# Substitutions in an antibody Fv against a Dyadobacter ferric uptake regulator family protein

Target sequence: MSIEEQILLYFDENNLRRSSKKILVAKYLTAYQTEVAAETLWIMIRQKRMNISIASVYQALKWLVDLGYATKILKGRKTLYQIKETTPLSN

Starting Fv: VH: EVQLQESGPSLVKPSQTLSLTCSVTGDSVTSGRWNWIRKFPGNKLEYMGYINRNRFTSYNPSLESRISITRDTSKNQYYLQLNSVTTEDTATYFCARTSDYMVLVYWGQGTTLTVSS VL: QAVVTQESALTTSPGETVTLTCRSSTGAVTPVIFANWVQEKPDHLFTGLIGGTSNRIPGVPARFSGSLIGDKAALTITGAQTEDEAIYFCALSDVFDAVFGGGTKLTVL

Computed backbone of the complex, before any changes:
Amino acid sequence: MSIEEQILLYFDENNLRRSSKKILVAKYLTAYQTEVAAETLWIMIRQKRMNISIASVYQALKWLVDLGYATKILKGRKTLYQIKETTPLSN
Amino acid sequence: EVQLQESGPSLVKPSQTLSLTCSVTGDSVTSGRWNWIRKFPGNKLEYMGYINRNRFTSYNPSLESRISITRDTSKNQYYLQLNSVTTEDTATYFCARTSDYMVLVYWGQGTTLTVSS
Amino acid sequence: QAVVTQESALTTSPGETVTLTCRSSTGAVTPVIFANWVQEKPDHLFTGLIGGTSNRIPGVPARFSGSLIGDKAALTITGAQTEDEAIYFCALSDVFDAVFGGGTKLTVL
């Protein structure tokens, strides 16, 4: 099950409105593959002319970390994020 | 050193499905980003898409309805499937590995496919 | 989709410095729109030179360097050699996709 599918399932199972911003940030973080700063993700998303605030990017990243979908990495004074590697559980 | 080798048919008829294999040695297909690129007659390159280590796939929007990239970790191979081919799909197809974000370091030698009407 | 434009052909001489450029129709090359440079020699021999706009791939001669010049990606060959005669493609990419330019045929006379 991909990270996007897990996130959609999380919203459905908890009767939450799906957040397009959280899904979008998760998608970009997954595609990046290595650790990345929130500002770098924000610039990438805005380069595709999608309006998203830096605050929304931080909120989405915090949410992904709190749920265990992403890891927060401290390198000196920089905070980086990386999607957790997913293992196929059933297919 | 990472090496990549394309294999598959050299001739496919219009409307059929093209299936190509990239065999990888020197690294695992689970440890990076694995790409397909094609070169048309007339010296034009087109990026087709990738599969990365967490099975995330991304495809060129112009191909999205017809393309599939998959892998088999037990064989250390990844695959291109392109449905409903036309003569415009005649090209040399390359597999390639990205060592970091979008750095296309290792290329296969290419396999030429002709779609003959 | 973006159109990536390169010089169609350039001529230089051994020992000269030559710069190839790569421009997108839809915006500037930035630190988050990565330029990759690849070299094609006869019989489909593709070799990656530069990725991430300025990162030289291990084994690539030091005379090759990548940079940004204004809103364009640039490949500079400092002290061109006769073996550098080839077609050079740039690709401008993000995390999802890449667009190749039409390639620059470099002649070294």
């Amino acid at each position: 099950m991909s990270i996007e599918e897990q996130i959609l399932l999380y919203f459905d199972e908890n009767n939450l409105r799906r957040s397009s911003k959280k899904i979008l940030v998760a998608k970009y973080l997954t595609a990046y593959q290595t650790e990345v700063a929130a500002e770098t993700l924000w610039i990438m998303i805005r380069q595709k002319r999608m309006n998203i605030s830096i605050a929304s990017v931080y909120q989405a990243l915090k949410w992904l970390v709190d749920l265990g979908y992403a890891t927060k990495i401290l390198k000196g004074r920089k905070t980086l994020y990386q999607i957790k590697e997913t293992t196929p559980l059933s297919n | 050193e990472v090496q990549l080798q394309e294999s598959g048919p050299s001739l496919v008829k219009p409307s059929q499905t093209l299936s190509l294999t990239c065999s990888v040695t020197g690294d695992s297909v689970t440890s990076g980003r694995w790409n397909w690129i094609r070169k048309f007659p007339g010296n034009k390159l087109e990026y087709m898409g990738y599969i990365n280590r967490n099975r995330f796939t991304s495809y060129n929007p112009s191909l999205e309805s017809r393309i599939s990239i998959t892998r088999d970790t037990s064989k250390n191979q990844y695959y291109l499937q392109l449905n409903s081919v036309t003569t415009e799909d005649t090209a040399t197809y390359f597999c390639a590995r990205t060592s970091d974000y979008m750095v296309l370091v290792y290329w296969g030698q290419g396999t030429t496919l002709t779609v003959s009407s | 989709q973006a159109v990536v434009t390169q010089e169609s052909a350039l001529t230089t001489s051994p020992g000269e410095t030559v710069t190839l450029t790569c421009r997108s129709s839809t915006g500037a090359v930035t630190p988050v729109i990565f330029a990759n440079w690849v070299q094609e020699k006869p019989d489909h021999l593709f070799t990656g030179l530069i990725g991430g706009t300025s990162n030289r791939i291990p084994g690539v001669p030091a005379r090759f360097s990548g940079s940004l010049i204004g809103d364009k990606a640039a490949l500079t060959i400092t002290g061109a050699q006769t073996e550098d005669e080839a077609i050079y493609f740039c690709a401008l990419s993000d995390v999802f996709d890449a667009v190749f330019g039409g390639g620059t045929k470099l002649t070294v006379l």

Numbering is sequential along each chain. Binder residues carry HC (heavy chain) or LC (light chain), and unprefixed residues are the target's. Every structure and binding effect described here was predicted by computation, not measured.

The site comprised helical surface between Lys27 and Lys48, the intervening Gln33–Thr34 loop, and a strand and tail from Gln82 to Asn91. Initially, HC Arg33, HC Asn52 and HC Arg53 hydrogen-bonded to the backbone of Ala31, Thr30 and Gln33, respectively. HC Phe56, LC Val95 and LC Phe96 covered the helical surface, while HC Arg53 formed a salt bridge with Glu85 and LC Asp94 with Lys48.

## Step 1: isoleucine in place of HC Thr57, aspartate in place of HC Tyr101

This CDR-H2 and CDR-H3 pair ranked higher than the start and became the incumbent. Neither position touched the target steadily, before or after. Elsewhere, hydrogen bonds formed to Thr30, Ala31 and Ser90, and the Glu85 salt bridge disappeared, suggesting an indirect effect.

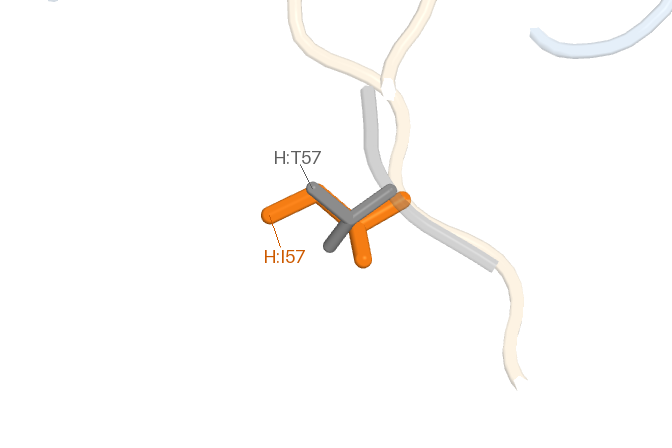
Isoleucine (orange) in place of HC Thr57 (gray), with no target residue (blue in other close-ups) near enough to draw. The close-ups each come from a single predicted structure, whose polar contacts are dashed; only those that persist from model to model count as bonds in the text.

## Step 2: asparagine in place of HC Arg55, phenylalanine in place of LC Ile33

Predicted binding was weaker, and the incumbent stayed. In CDR-H2, arginine had reached Ser90 and Asn91, whereas the shorter asparagine only grazed Leu89. Framework hydrogen bonds to this tail also vanished. In CDR-L1, phenylalanine lost isoleucine's contact with Gln47.

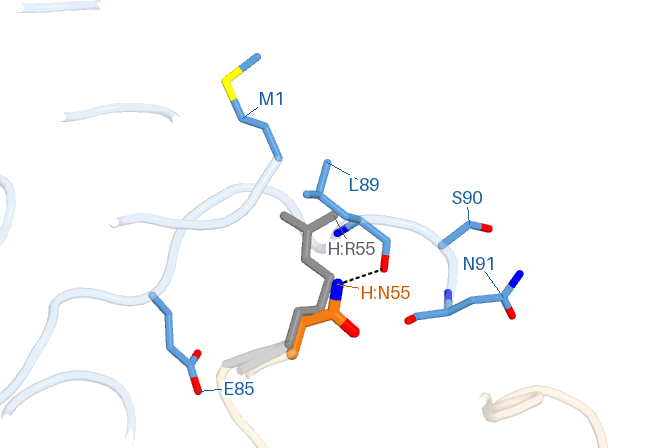
Asparagine in place of HC Arg55, with Leu89, Ser90 and Asn91.

## Step 3: glutamate in place of HC Arg33, glutamine in place of HC Asp100

The result was a large predicted loss. Glutamate in CDR-H1 lay against Gln33 but lacked arginine's bond to the Ala31 backbone, plausibly because a carboxylate cannot donate hydrogen bonds. The CDR-H3 substitution removed only faint contacts with Gln33 and Thr34.

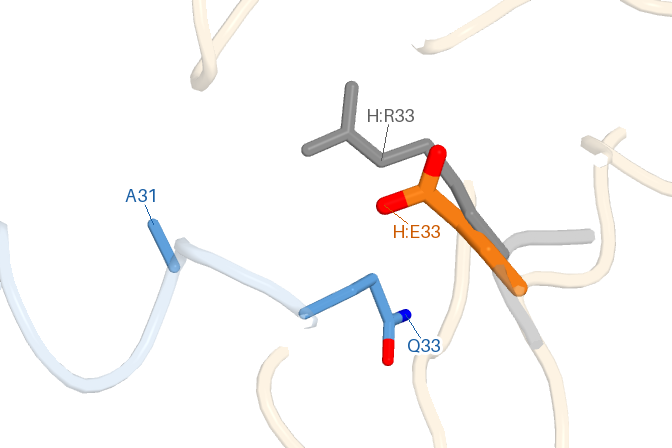
Glutamate in place of HC Arg33, with Ala31 and Gln33.

## Step 4: valine in place of HC Thr30, tyrosine in place of LC Phe96

The variant ranked lower than the incumbent. Valine in CDR-H1 met Pro88 instead of Leu89. Tyrosine in CDR-L3 gained a hydrogen bond to Lys27 but left Ala31, and neighbouring LC Val95 lost Tyr28. The hydroxyl may have disturbed a largely nonpolar patch.

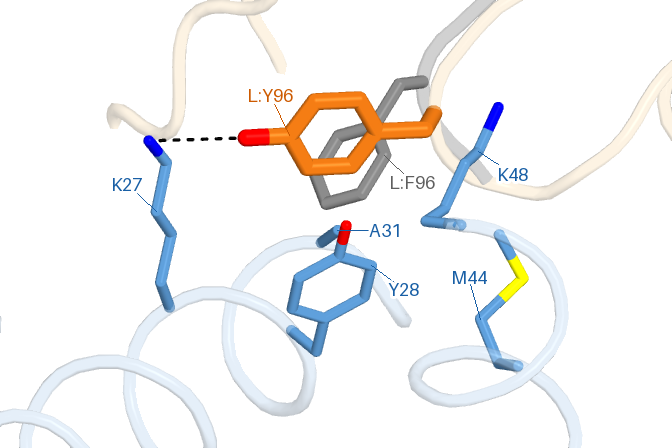
Tyrosine in place of LC Phe96, with Lys27, Tyr28 and Ala31.

## Step 5: methionine in place of HC Arg53, histidine in place of LC Phe96

Predicted binding was far weaker. Methionine still touched Gln33 but could not reproduce arginine's bond to its backbone. The more polar histidine kept Tyr28 while losing Lys27 and Ala31. Either substitution could have been responsible.

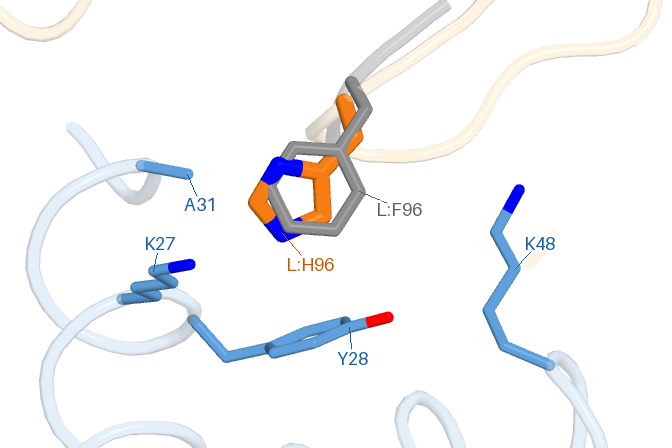
Histidine in place of LC Phe96, with Lys27, Tyr28 and Ala31.

## Step 6: lysine in place of HC Arg53, tyrosine in place of HC Asn54

These CDR-H2 substitutions brought a predicted gain and were carried forward. Lysine formed a salt bridge with Glu85 and bonded to Gln33 through its own backbone. Asparagine had contacted only Thr30; the larger tyrosine also reached Gln33, Ile83 and Glu85, trading a bond to the Thr30 backbone for one to that of Ile83. Together they apparently outweighed hydrogen bonds lost at Ala31 and Ser90.

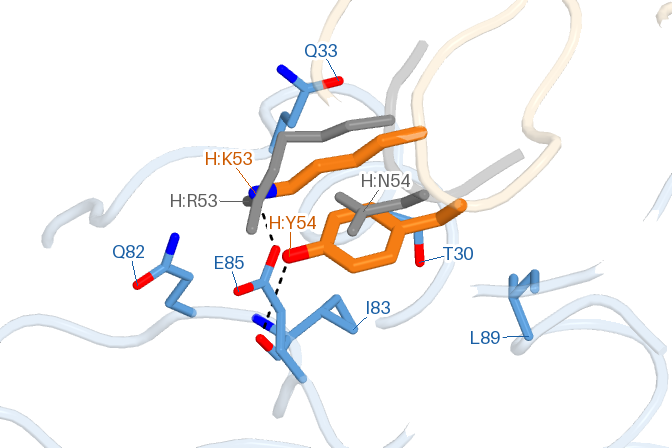
Lysine in place of HC Arg53 and tyrosine in place of HC Asn54, with Gln33, Ile83 and Glu85.

## Step 7: tryptophan in place of HC Met102, aspartate in place of HC Val105

Predicted binding was stronger, making this CDR-H3 variant the incumbent. Methionine had made no lasting contact, whereas tryptophan rested against Tyr32, whose backbone HC Arg33 now bonded. HC position 105 stayed off the interface. Aromatic packing was a plausible cause, though it was not tested alone.

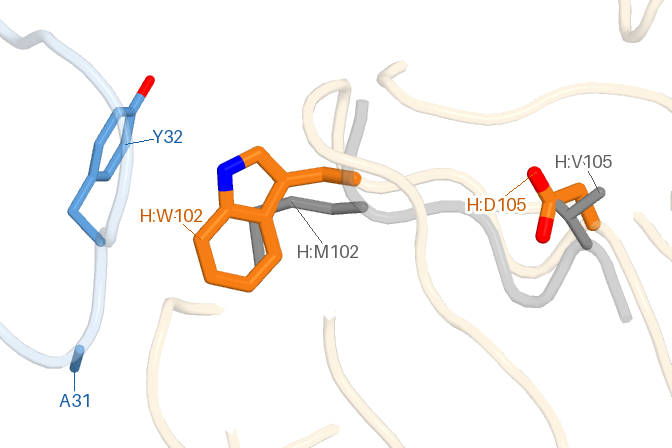
Tryptophan in place of HC Met102 and aspartate in place of HC Val105, with Ala31 and Tyr32.

## Step 8: lysine in place of HC Asn52, tryptophan in place of LC Asp94

The pair ranked far lower, and the complex could not be modelled reliably. Asparagine had bonded to Gln33 and the Thr30 backbone, and aspartate had paired with Lys48. Larger replacements probably disrupted these close polar contacts.

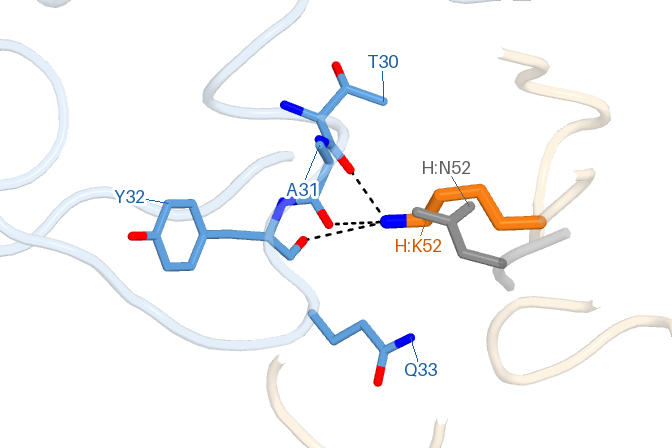
Lysine in place of HC Asn52, with Thr30 through Gln33.

## Step 9: arginine in place of HC Lys53, leucine in place of LC Phe96

Predicted binding was essentially unchanged, so the incumbent remained. Arginine preserved lysine's contacts, including the Glu85 salt bridge. Leucine held Lys27 and Tyr28 without Ala31, suggesting that nonpolar character mattered more here than an aromatic ring.

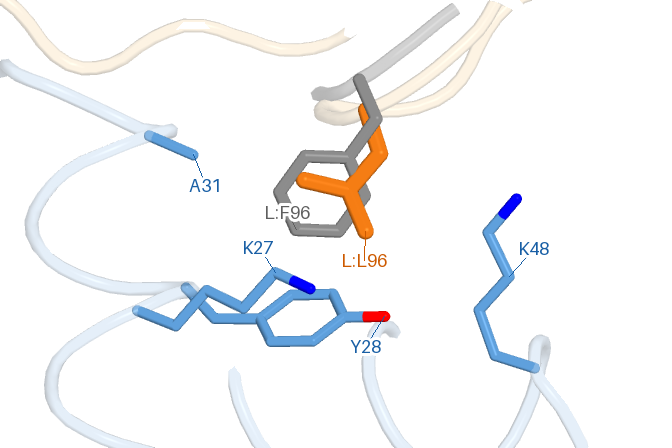
Leucine in place of LC Phe96, with Lys27, Tyr28 and Ala31.

## Step 10: isoleucine in place of HC Arg33, phenylalanine in place of HC Asn52

A large predicted loss followed, with the binder's placement uncertain. The original side chains had bonded to the backbone of Tyr32 and Thr30. Neither hydrophobic replacement could do so, which likely contributed.

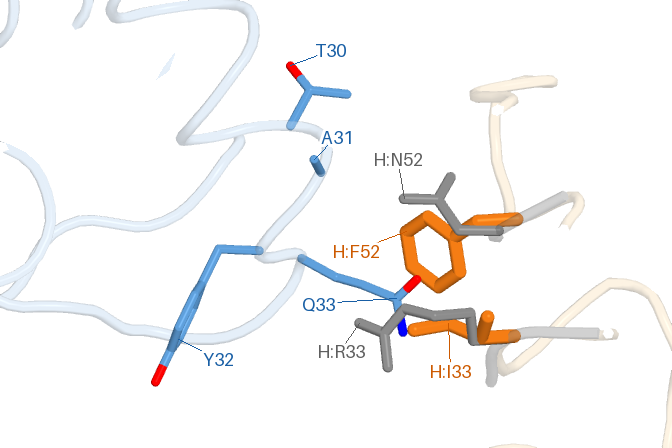
Isoleucine in place of HC Arg33 and phenylalanine in place of HC Asn52, laid onto the earlier design's pose beside Thr30 through Gln33.

## Step 11: glutamate in place of LC Asp94, serine in place of LC Phe96

This CDR-L3 variant ranked far lower and yielded no dependable contacts. Glutamate retained the charge that had complemented Lys48 but added length, while serine removed the ring covering Lys27, Tyr28 and Ala31. Their effects could not be separated.

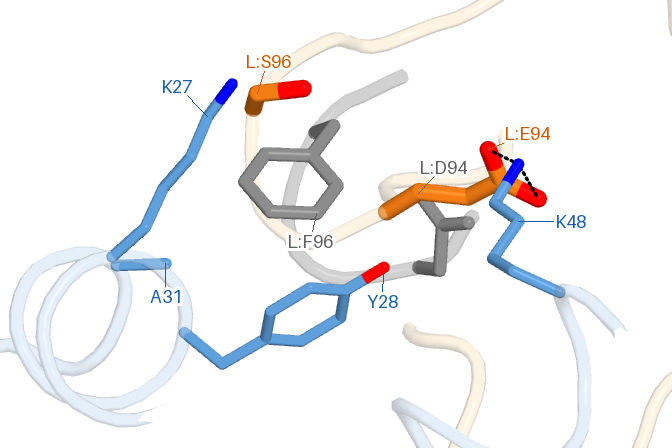
Glutamate in place of LC Asp94 and serine in place of LC Phe96, with Lys27, Tyr28 and Lys48.

## Step 12: threonine in place of LC Val32, leucine in place of LC Phe96

The design ranked about level with the incumbent and was not kept. Threonine in CDR-L1 retained Ile43 and exchanged Met44 packing for a hydrogen bond to Gln47, perhaps an even trade. Leucine again covered Lys27 and Tyr28.

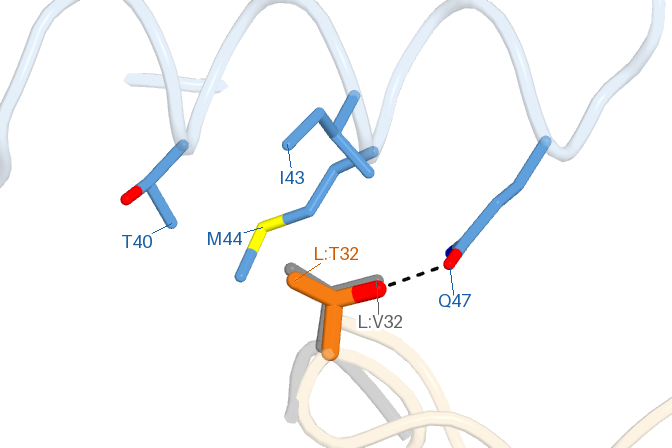
Threonine in place of LC Val32, with Ile43, Met44 and Gln47.

## Step 13: histidine in place of HC Asn52, serine in place of HC Trp102

Predicted binding was much weaker, and no trustworthy arrangement emerged. Histidine, although polar, may have fitted poorly where asparagine bridged Thr30 and Gln33. Serine lacked the broad surface that tryptophan had offered Tyr32.

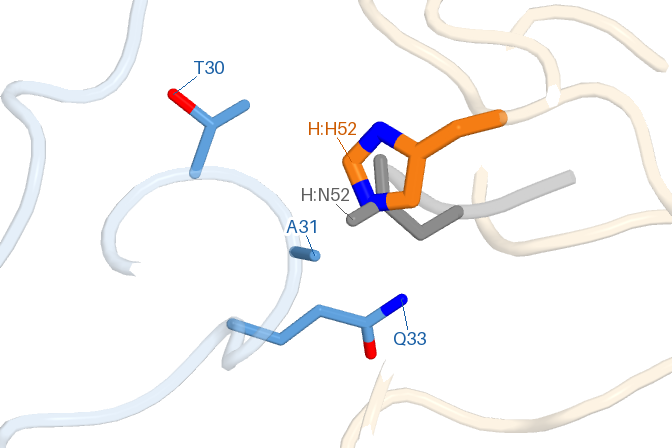
Histidine in place of HC Asn52, with Thr30, Ala31 and Gln33.

## Step 14: glycine in place of HC Tyr54, tyrosine in place of HC Arg55

These substitutions gave a predicted loss. Glycine merely brushed Gln33, giving up Thr30 and Ile83, and the new tyrosine met Pro88 instead of Leu89 and Asn91. Neighbouring hydrogen bonds to Gln33 also went, consistent with a less well seated CDR-H2.

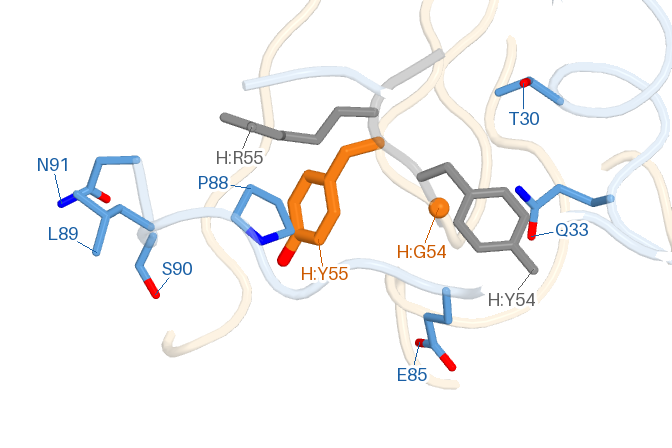
Glycine in place of HC Tyr54 and tyrosine in place of HC Arg55, with Gln33, Pro88 and Leu89.

## Step 15: lysine in place of HC Thr30, serine in place of HC Arg33

The CDR-H1 pair ranked lower. Lysine lost threonine's contact with Pro88. Serine bonded to Gln33 but seemed too short to reach the Tyr32 backbone as arginine had, and some framework bonds to the tail disappeared.

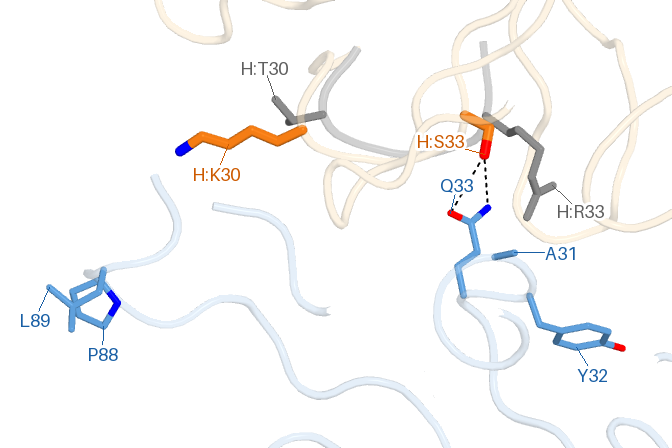
Lysine in place of HC Thr30 and serine in place of HC Arg33, with Tyr32, Gln33 and Pro88.

## The resulting design and the target's preferences

The step 7 design was best overall, ranking far higher than the start with a confidently predicted interface. It carried HC Lys53, HC Tyr54, HC Ile57, HC Asp101, HC Trp102 and HC Asp105.

Final Fv: VH: EVQLQESGPSLVKPSQTLSLTCSVTGDSVTSGRWNWIRKFPGNKLEYMGYINKYRFISYNPSLESRISITRDTSKNQYYLQLNSVTTEDTATYFCARTSDDWVLDYWGQGTTLTVSS VL: QAVVTQESALTTSPGETVTLTCRSSTGAVTPVIFANWVQEKPDHLFTGLIGGTSNRIPGVPARFSGSLIGDKAALTITGAQTEDEAIYFCALSDVFDAVFGGGTKLTVL

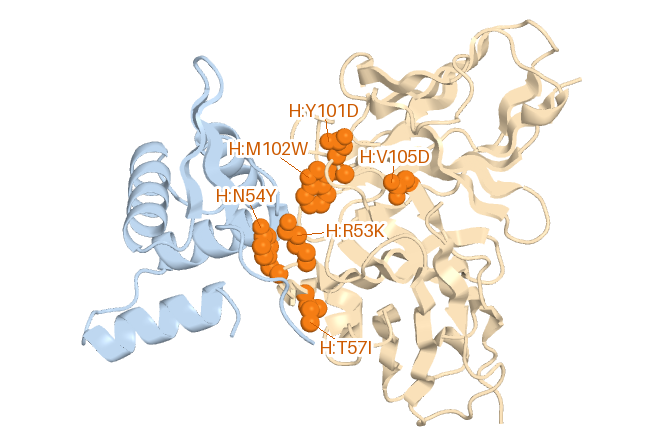
The final complex, with the target pale blue, the binder pale orange and substituted side chains as orange spheres.

Because substitutions came in pairs, preferences at single positions remained inferences. The predictions favored hydrogen-bond donors fitted to the backbone from Thr30 to Gln33, namely long HC Arg33 and compact HC Asn52. Around them, they favored a positive charge at HC position 53 facing Glu85, large aromatics at HC positions 54 and 102 reaching Ile83 and Tyr32, and long HC Arg55 beside the tail, which framework HC Arg71 and HC Thr73 also held.

On the helical surface, they favored acidic LC Asp94 opposite Lys48 and phenylalanine or leucine at LC position 96, alongside the unvaried nonpolar HC Phe56 and LC Val95. LC position 32 tolerated valine or threonine. The predictions argued against replacing the backbone-binding donors, shrinking the added aromatics, or putting a polar side chain at LC position 96.